The target is the C-terminal treble-clef zinc-finger domain of an elongation factor G-binding protein. The site on it combines a long loop, the face of a helix and a neighbouring patch of strands.

Target sequence: MQPLTEREIRSSFVNCSKGDAKRMPIPRDLDAQPWDDLDFFGWNDRSMPGRAYLVTPHEDRLVGIAMRYETGGSGRAQLCSICLTTHTGSGVSLLTAKKTGESGRRGNTVGIYMCTDLACSLYARNKRRPALGNRYREDLTDEQKAERVRTNLSAFIDRLSS

Starting design, an 89-residue minibinder: NSVTLRKSDTVRQAKEKLKAMVAKKGITQVNVKPVPDDDSDDEVTEDDPIDGMFVVYQTIQNGKFRNPQVVDLRGGSDSVVVPPPPPNQ

Co-folded model of the target and the binder:
Amino acid sequence: MQPLTEREIRSSFVNCSKGDAKRMPIPRDLDAQPWDDLDFFGWNDRSMPGRAYLVTPHEDRLVGIAMRYETGGSGRAQLCSICLTTHTGSGVSLLTAKKTGESGRRGNTVGIYMCTDLACSLYARNKRRPALGNRYREDLTDEQKAERVRTNLSAFIDRLSS
Amino acid sequence: NSVTLRKSDTVRQAKEKLKAMVAKKGITQVNVKPVPDDDSDDEVTEDDPIDGMFVVYQTIQNGKFRNPQVVDLRGGSDSVVVPPPPPNQ
């Protein structure tokens, strides 16, 4: 994806208040991010455990999503729904996001099991190695695995407004 | 046009069943990923039974992946009936 500015990130959020978007922590190292290998930019709140954010191109616009998850992981292996990487412990979390619009104001949410580190694009490209490795070699190119990340994330974003 | 996946099916057999199911809808490409429910790093082979696994599949149409479908083989039943993928997913 193209590099993002802090202003673009803060103005992209669709499921939180303008005040929340203004106050959210954004990584200082935006220029150091591997933008060419990212299908989305995701990060954890360093000061508030269990808060996560992501921003991605979607339908010719930038869409930012604020999410929450419970810390303390599972003892079982779990599957990321975005990149299909398997992790142990807290490597996958149930991330929940408020729905957009009035539904979200009423407290309605959607959830997804996803890499807790939000590094799905890097796992798909073999730029980050999961602790369990790959137990099954899929017959897919890196480009196909990256397209899968975009498709699966797009499907989750669509659930926010359904 | 559903298909039945049995716990005793091998990875290979599950892939063949899912490919045949989607072929009835004119879909020629599907990716299938067996996902064991454990913390082992042992390789999954085509001859391993799918018992105790998730079987995740996605159709590929016009070079685009559709939403993944998850088949859960961890339950007490010896088999799971898999419905065909919804249209436009």

At the start, an acidic binder loop ran along target Arg135 and Tyr136, while the binder's strands met target Leu79, Leu84 and the stretch from Glu138 to Asn152. All structures and outcomes here were computed, with each mutation's effect inferred from how a model rated the interface, and nothing was measured.

Trial 1, Ser40→Trp in the binder's acidic loop, ranked lower than the start. The backbone hydrogen bond from position 40 to target Arg135 survived, and binder Asp37 gained one too. However, binder Asp38 and Asp42 lost their links to that arginine, and Val35 left target Leu79. The bulky indole probably disturbed the loop.

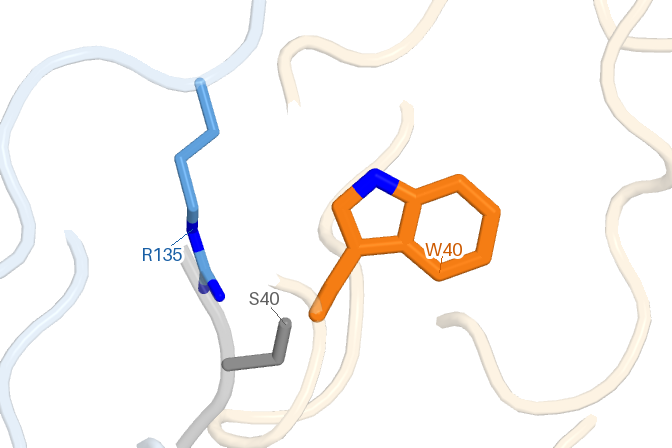
Ser40→Trp beside target Arg135, with the old side chain gray, the new one orange and target residues blue. Each close-up shows one of several predicted models, with close polar atoms joined by dashes; the discussion ignores those that don't recur across predictions.

In trial 2, Ser40→Asp left the ranking about level. The backbone bond to target Arg135 remained and the new carboxylate formed no salt bridge, while binder Gln58 stopped resting against target Arg148. The starting sequence stayed the working design.

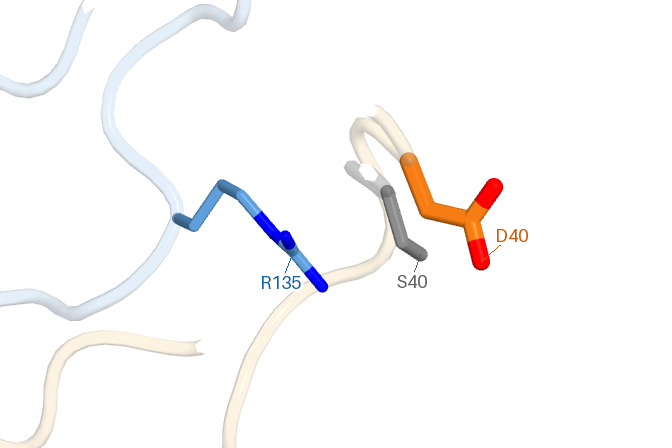
Ser40→Asp with target Arg135.

Trial 3 made Phe65→Leu in the binder's fourth strand, with no clear predicted change. The ring had covered target Leu140, Gln144, Arg148 and Thr151, whereas leucine reached only Leu140 and Arg148. Binder Gln58 also lost its contacts, and Asp37 gained a bond to the target Ala77 backbone. A smaller hydrophobe apparently sufficed.

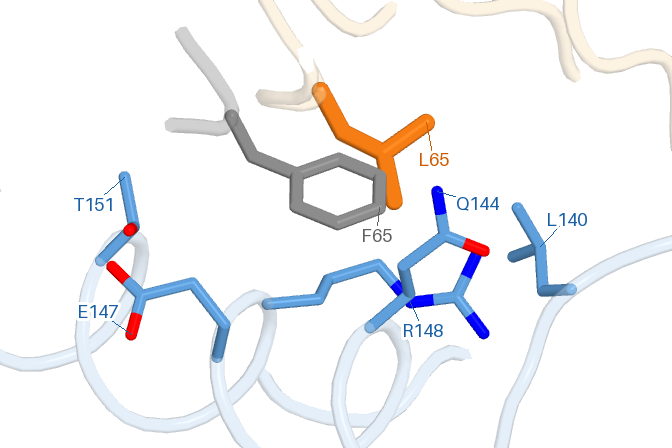
Phe65→Leu with target Leu140, Gln144, Glu147, Arg148 and Thr151.

Pro68→Gln, in the same strand, gave a predicted gain in trial 4 and entered the working design. Proline had only leaned against target Asn152. Glutamine, whose amide can both donate and accept, hydrogen-bonded to Asn152 and the target Ser81 backbone. Binder Gln58 switched its hydrogen bond from Asn152 to Arg148, and binder Lys33 gained a salt bridge to target Glu138. Better polar pairing plausibly explains the gain.

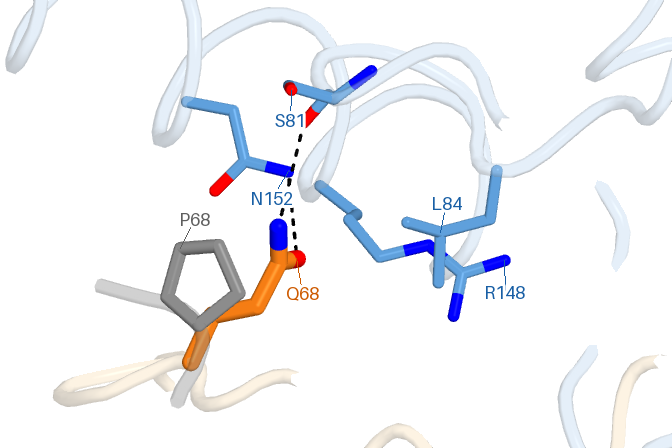
Pro68→Gln with target Ser81, Leu84, Arg148 and Asn152.

Trial 5, Asp38→Thr in the acidic loop, ranked much like the working design. The salt bridge to target Arg135 gave way to a backbone hydrogen bond, and binder Pro36 gained a backbone bond to that arginine as Asp42 lost its own. The charge pair therefore seemed dispensable.

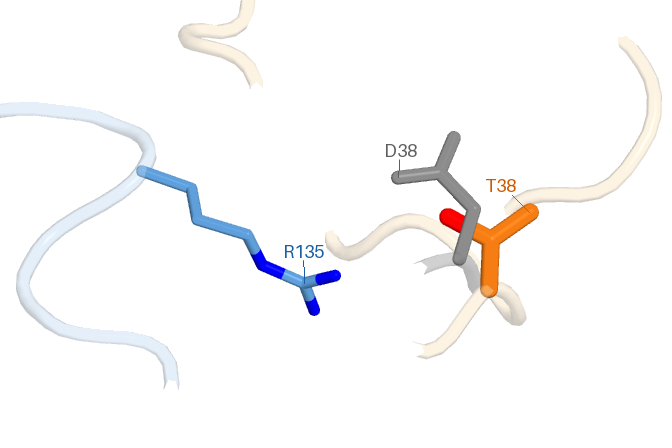
Asp38→Thr with target Arg135.

With Phe65→Trp in trial 6, the model found binding about as likely as before. Phenylalanine by then touched target Leu140, Gln144 and Arg148. Tryptophan extended to Glu147 and Thr151 and hydrogen-bonded to the Gln144 backbone, but the wider coverage brought no evident benefit.

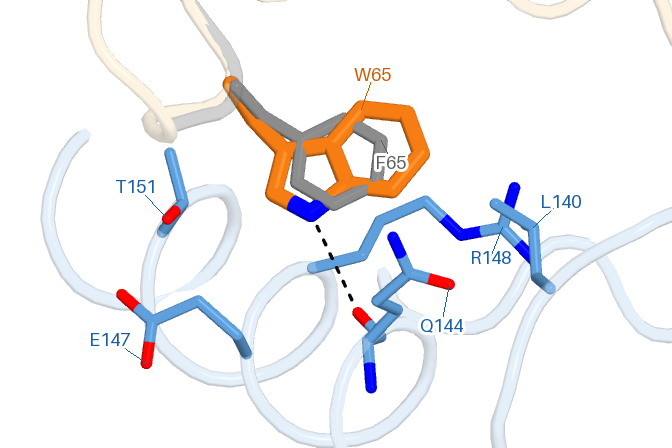
Phe65→Trp with target Leu140, Gln144, Glu147, Arg148 and Thr151.

Trial 7, Phe54→Arg in the binder's third strand, ranked higher and was carried forward. Phenylalanine had lain against target Leu79, while arginine merely grazed Ala77, Gln78 and Leu79. A flexible, charged side chain may suit a partly exposed position, but the contacts do not explain the improvement.

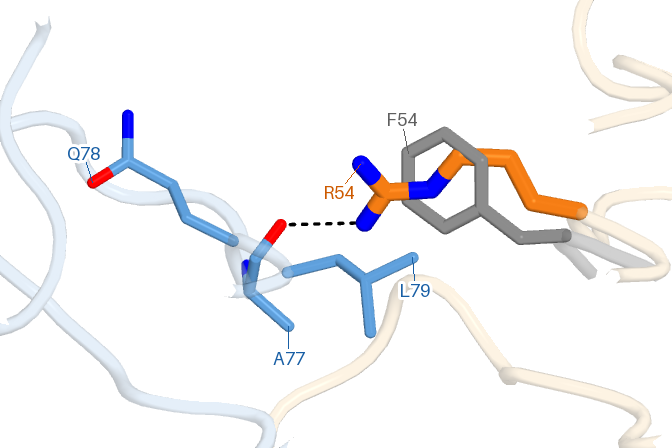
Phe54→Arg with target Ala77, Gln78 and Leu79.

Val70→Leu, in the fourth strand, made no appreciable difference to the prediction in trial 8. Valine had no consistent contact with the target, and the longer leucine only brushed target Leu79, probably too lightly to matter.

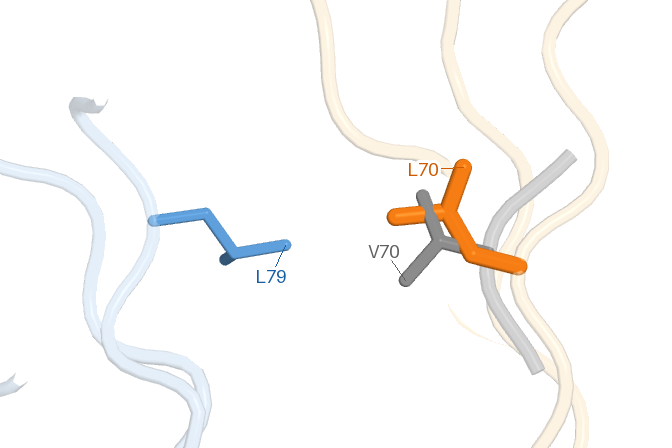
Val70→Leu with target Leu79.

Trial 9 introduced Ser40→Lys, and the ranking held steady. The backbone bond to target Arg135 persisted even with a positive side chain, suggesting that charge mattered little here.

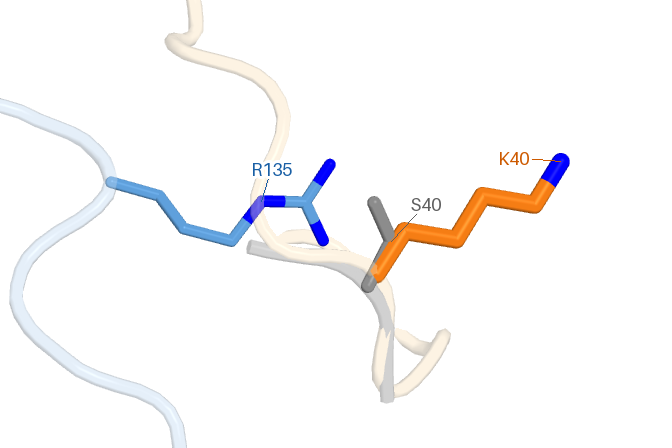
Ser40→Lys with target Arg135.

In trial 10, Pro34→Val in the binder's second strand brought a predicted loss. Both residues sat against target Tyr136, but neighbouring binder Lys33 lost its hydrogen bond to the target Leu84 backbone and its salt bridge to Glu138. Proline's constrained backbone may have helped aim that lysine.

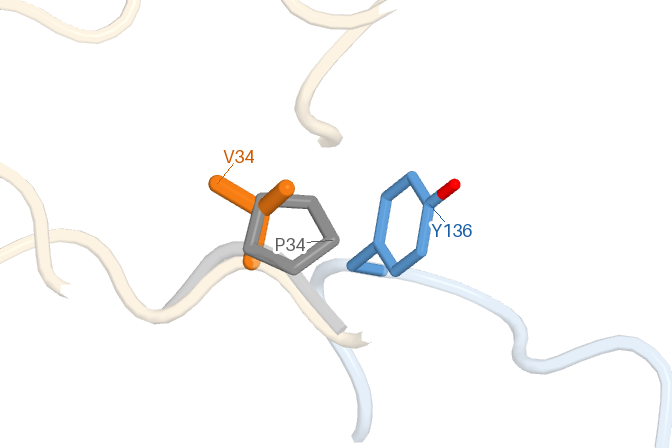
Pro34→Val with target Tyr136.

Asp38→Met, in trial 11, made the design less likely to bind, by the model. As with threonine, a backbone bond replaced the salt bridge to target Arg135, and binder Pro36 gained a bond while Asp42 lost one. Since threonine was tolerated, these changes cannot alone explain the drop. A long, nonpolar side chain may simply suit this polar loop less well.

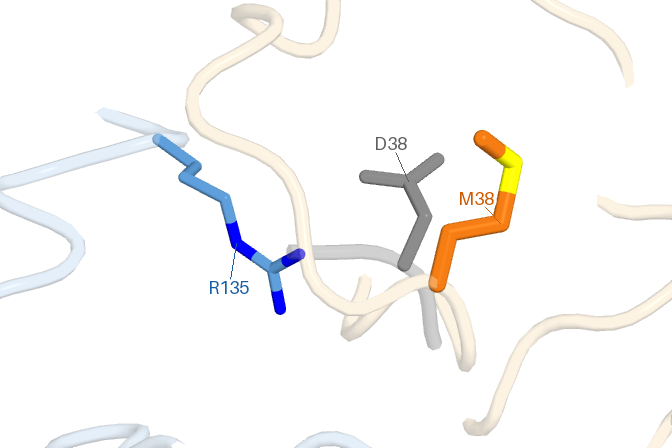
Asp38→Met with target Arg135.

Trial 12 repeated Ser40→Asp, now alongside Gln68 and Arg54, and again the ranking hardly moved. The residue's contact with target Arg135 was still through its backbone.

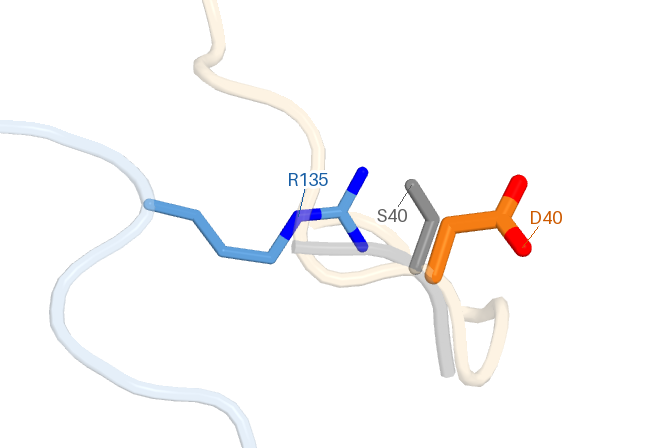
Ser40→Asp with target Arg135.

Trial 13, Asp41→Thr in the same loop, produced a predicted gain and joined the working design. Aspartate had made only glancing contact with target Leu132 and Arg135, whereas threonine settled against Leu132. An uncharged side chain bearing a methyl group is likely a better neighbour for leucine than a carboxylate, which prefers water.

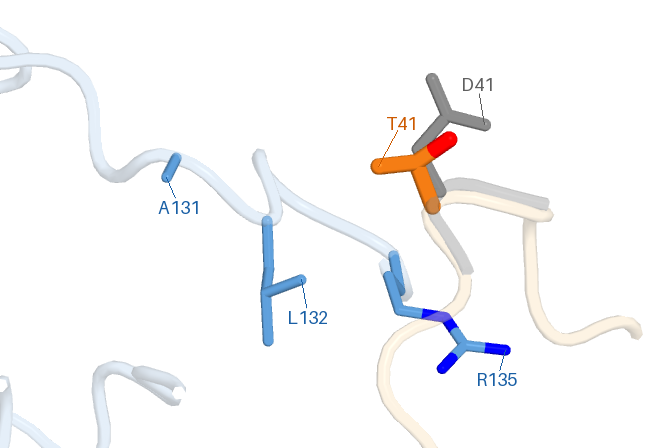
Asp41→Thr with target Ala131, Leu132 and Arg135.

Further along the loop, Val44→Glu ranked far lower in trial 14. Valine had made a backbone-to-backbone hydrogen bond with target Arg135 and nestled against Tyr136, but glutamate scarcely reached either. Hydrogen bonds also vanished from binder Asp42 to Arg135, Glu46 to Tyr136 and Gln68 to Asn152. Putting a charge at this hydrophobic contact probably loosened the loop and, with it, the wider interface.

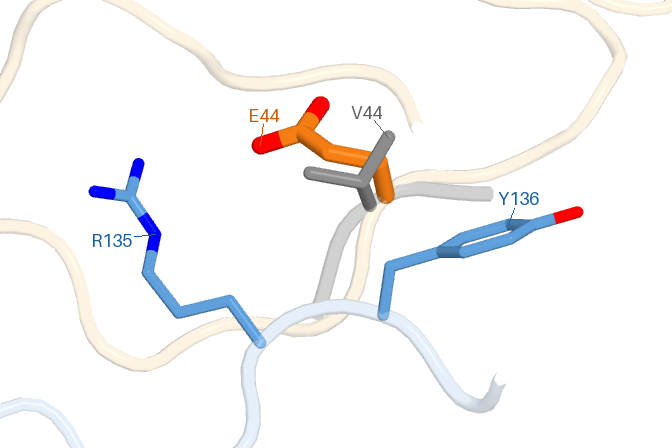
Val44→Glu with target Arg135 and Tyr136.

Gln68→Leu gave a predicted loss in trial 15. Glutamine's hydrogen bond to target Asn152 disappeared, and leucine only skimmed Ser81 and Leu84. Binder Gln58 moved its hydrogen bond back from Arg148 to Asn152, though it now leaned on Arg148, and Phe65 regained target Thr151. Neither leucine nor proline has a side chain that can hydrogen-bond, which may be why glutamine outranked both.

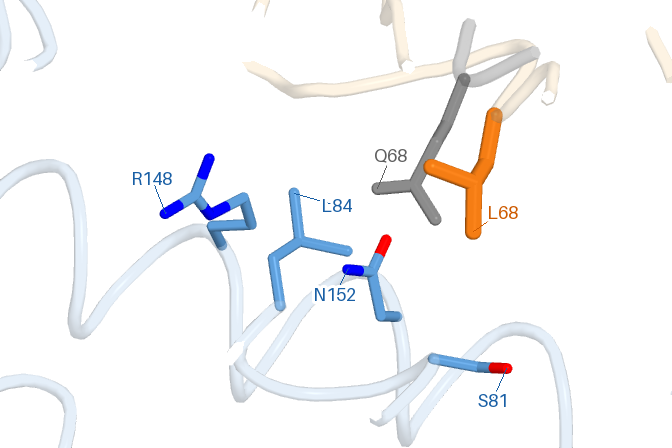
Gln68→Leu with target Ser81, Leu84, Arg148 and Asn152.

Trial 16, Asn88→Ser in the binder's C-terminal tail, was neutral in the model. Neither residue made lasting contact with the target.

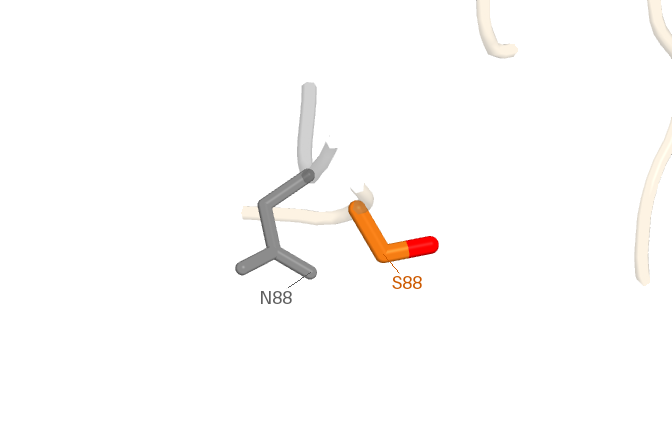
Asn88→Ser, with no target residue close enough to be drawn.

In trial 17, Ile60→Phe in the third strand ranked lower. Isoleucine had been just within reach of target Leu140, and the new ring pressed against both Leu140 and Gln144. Binder Phe65 lost Leu140 and picked up Thr151, while Gln58 leaned on target Arg148. The two rings appear to have competed for one patch.

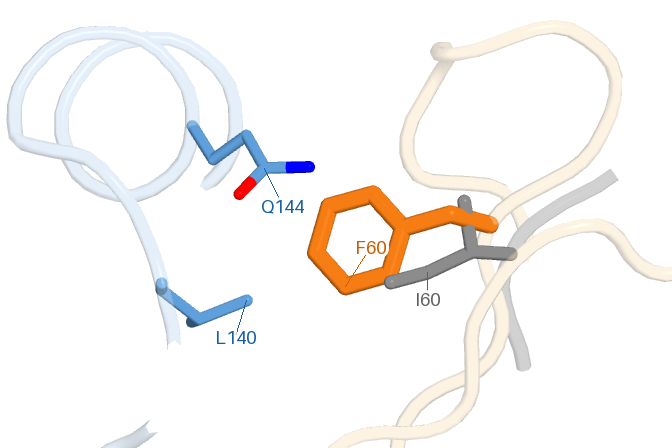
Ile60→Phe with target Leu140 and Gln144.

Val44→Met, in trial 18, left the predicted chance of binding roughly unchanged. Methionine kept the backbone bond to target Arg135 and lay against both Arg135 and Tyr136, and binder Glu46 also came to rest on Tyr136. Taken with the glutamate result, this suggests that nonpolar character mattered more here than exact shape.

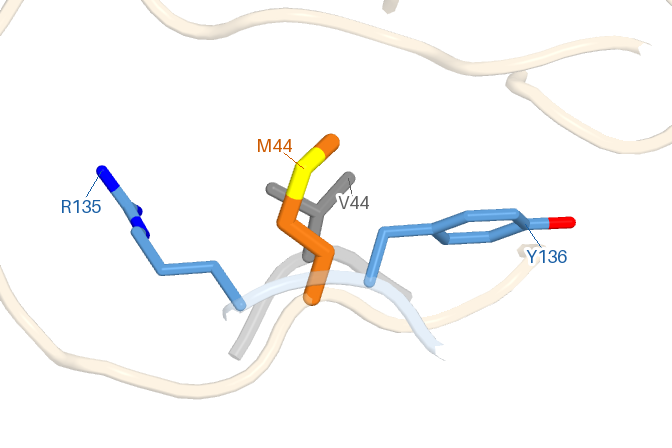
Val44→Met with target Arg135 and Tyr136.

The best design overall carried Phe54→Arg + Pro68→Gln + Asp41→Thr. It ranked far higher than the start, and its interface was predicted with confidence.

Final design: NSVTLRKSDTVRQAKEKLKAMVAKKGITQVNVKPVPDDDSTDEVTEDDPIDGMRVVYQTIQNGKFRNQQVVDLRGGSDSVVVPPPPPNQ

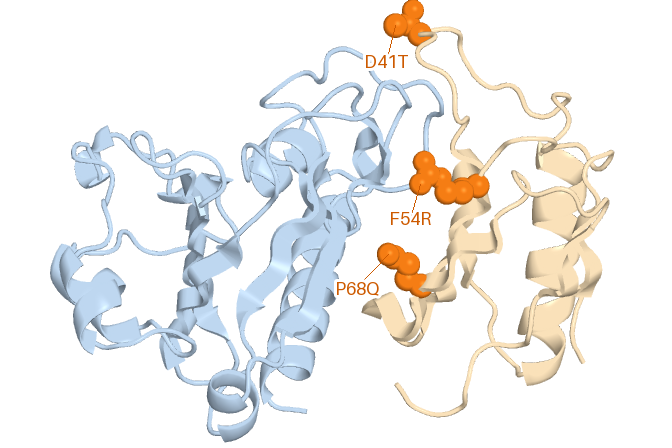
The whole final complex, with the target pale blue, the binder pale orange and side chains that differ from the start as orange spheres.

For this target, the predictions favor a binder loop that holds target Arg135 largely through backbone hydrogen bonds, with a nonpolar residue, valine or methionine, at binder position 44 against target Tyr136. Binder Val11, Lys15, Pro34 and Glu46 surrounded that tyrosine as well, though of these only Pro34 was varied. They also favor keeping that proline beside Lys33, which links to target Leu84 and Glu138, and placing threonine at position 41 against target Leu132.

Along the target helix, the model prefers glutamine at binder position 68, paired with target Asn152 while binder Gln58 bonds to Arg148. Position 65 accepted leucine, phenylalanine or tryptophan over target Leu140 and Arg148. Arginine was preferred to phenylalanine at position 54, for unclear reasons.

The predictions argue most strongly against glutamate at position 44. They also disfavor tryptophan at 40, methionine at 38, leucine at 68 and a second ring at 60 crowding Phe65.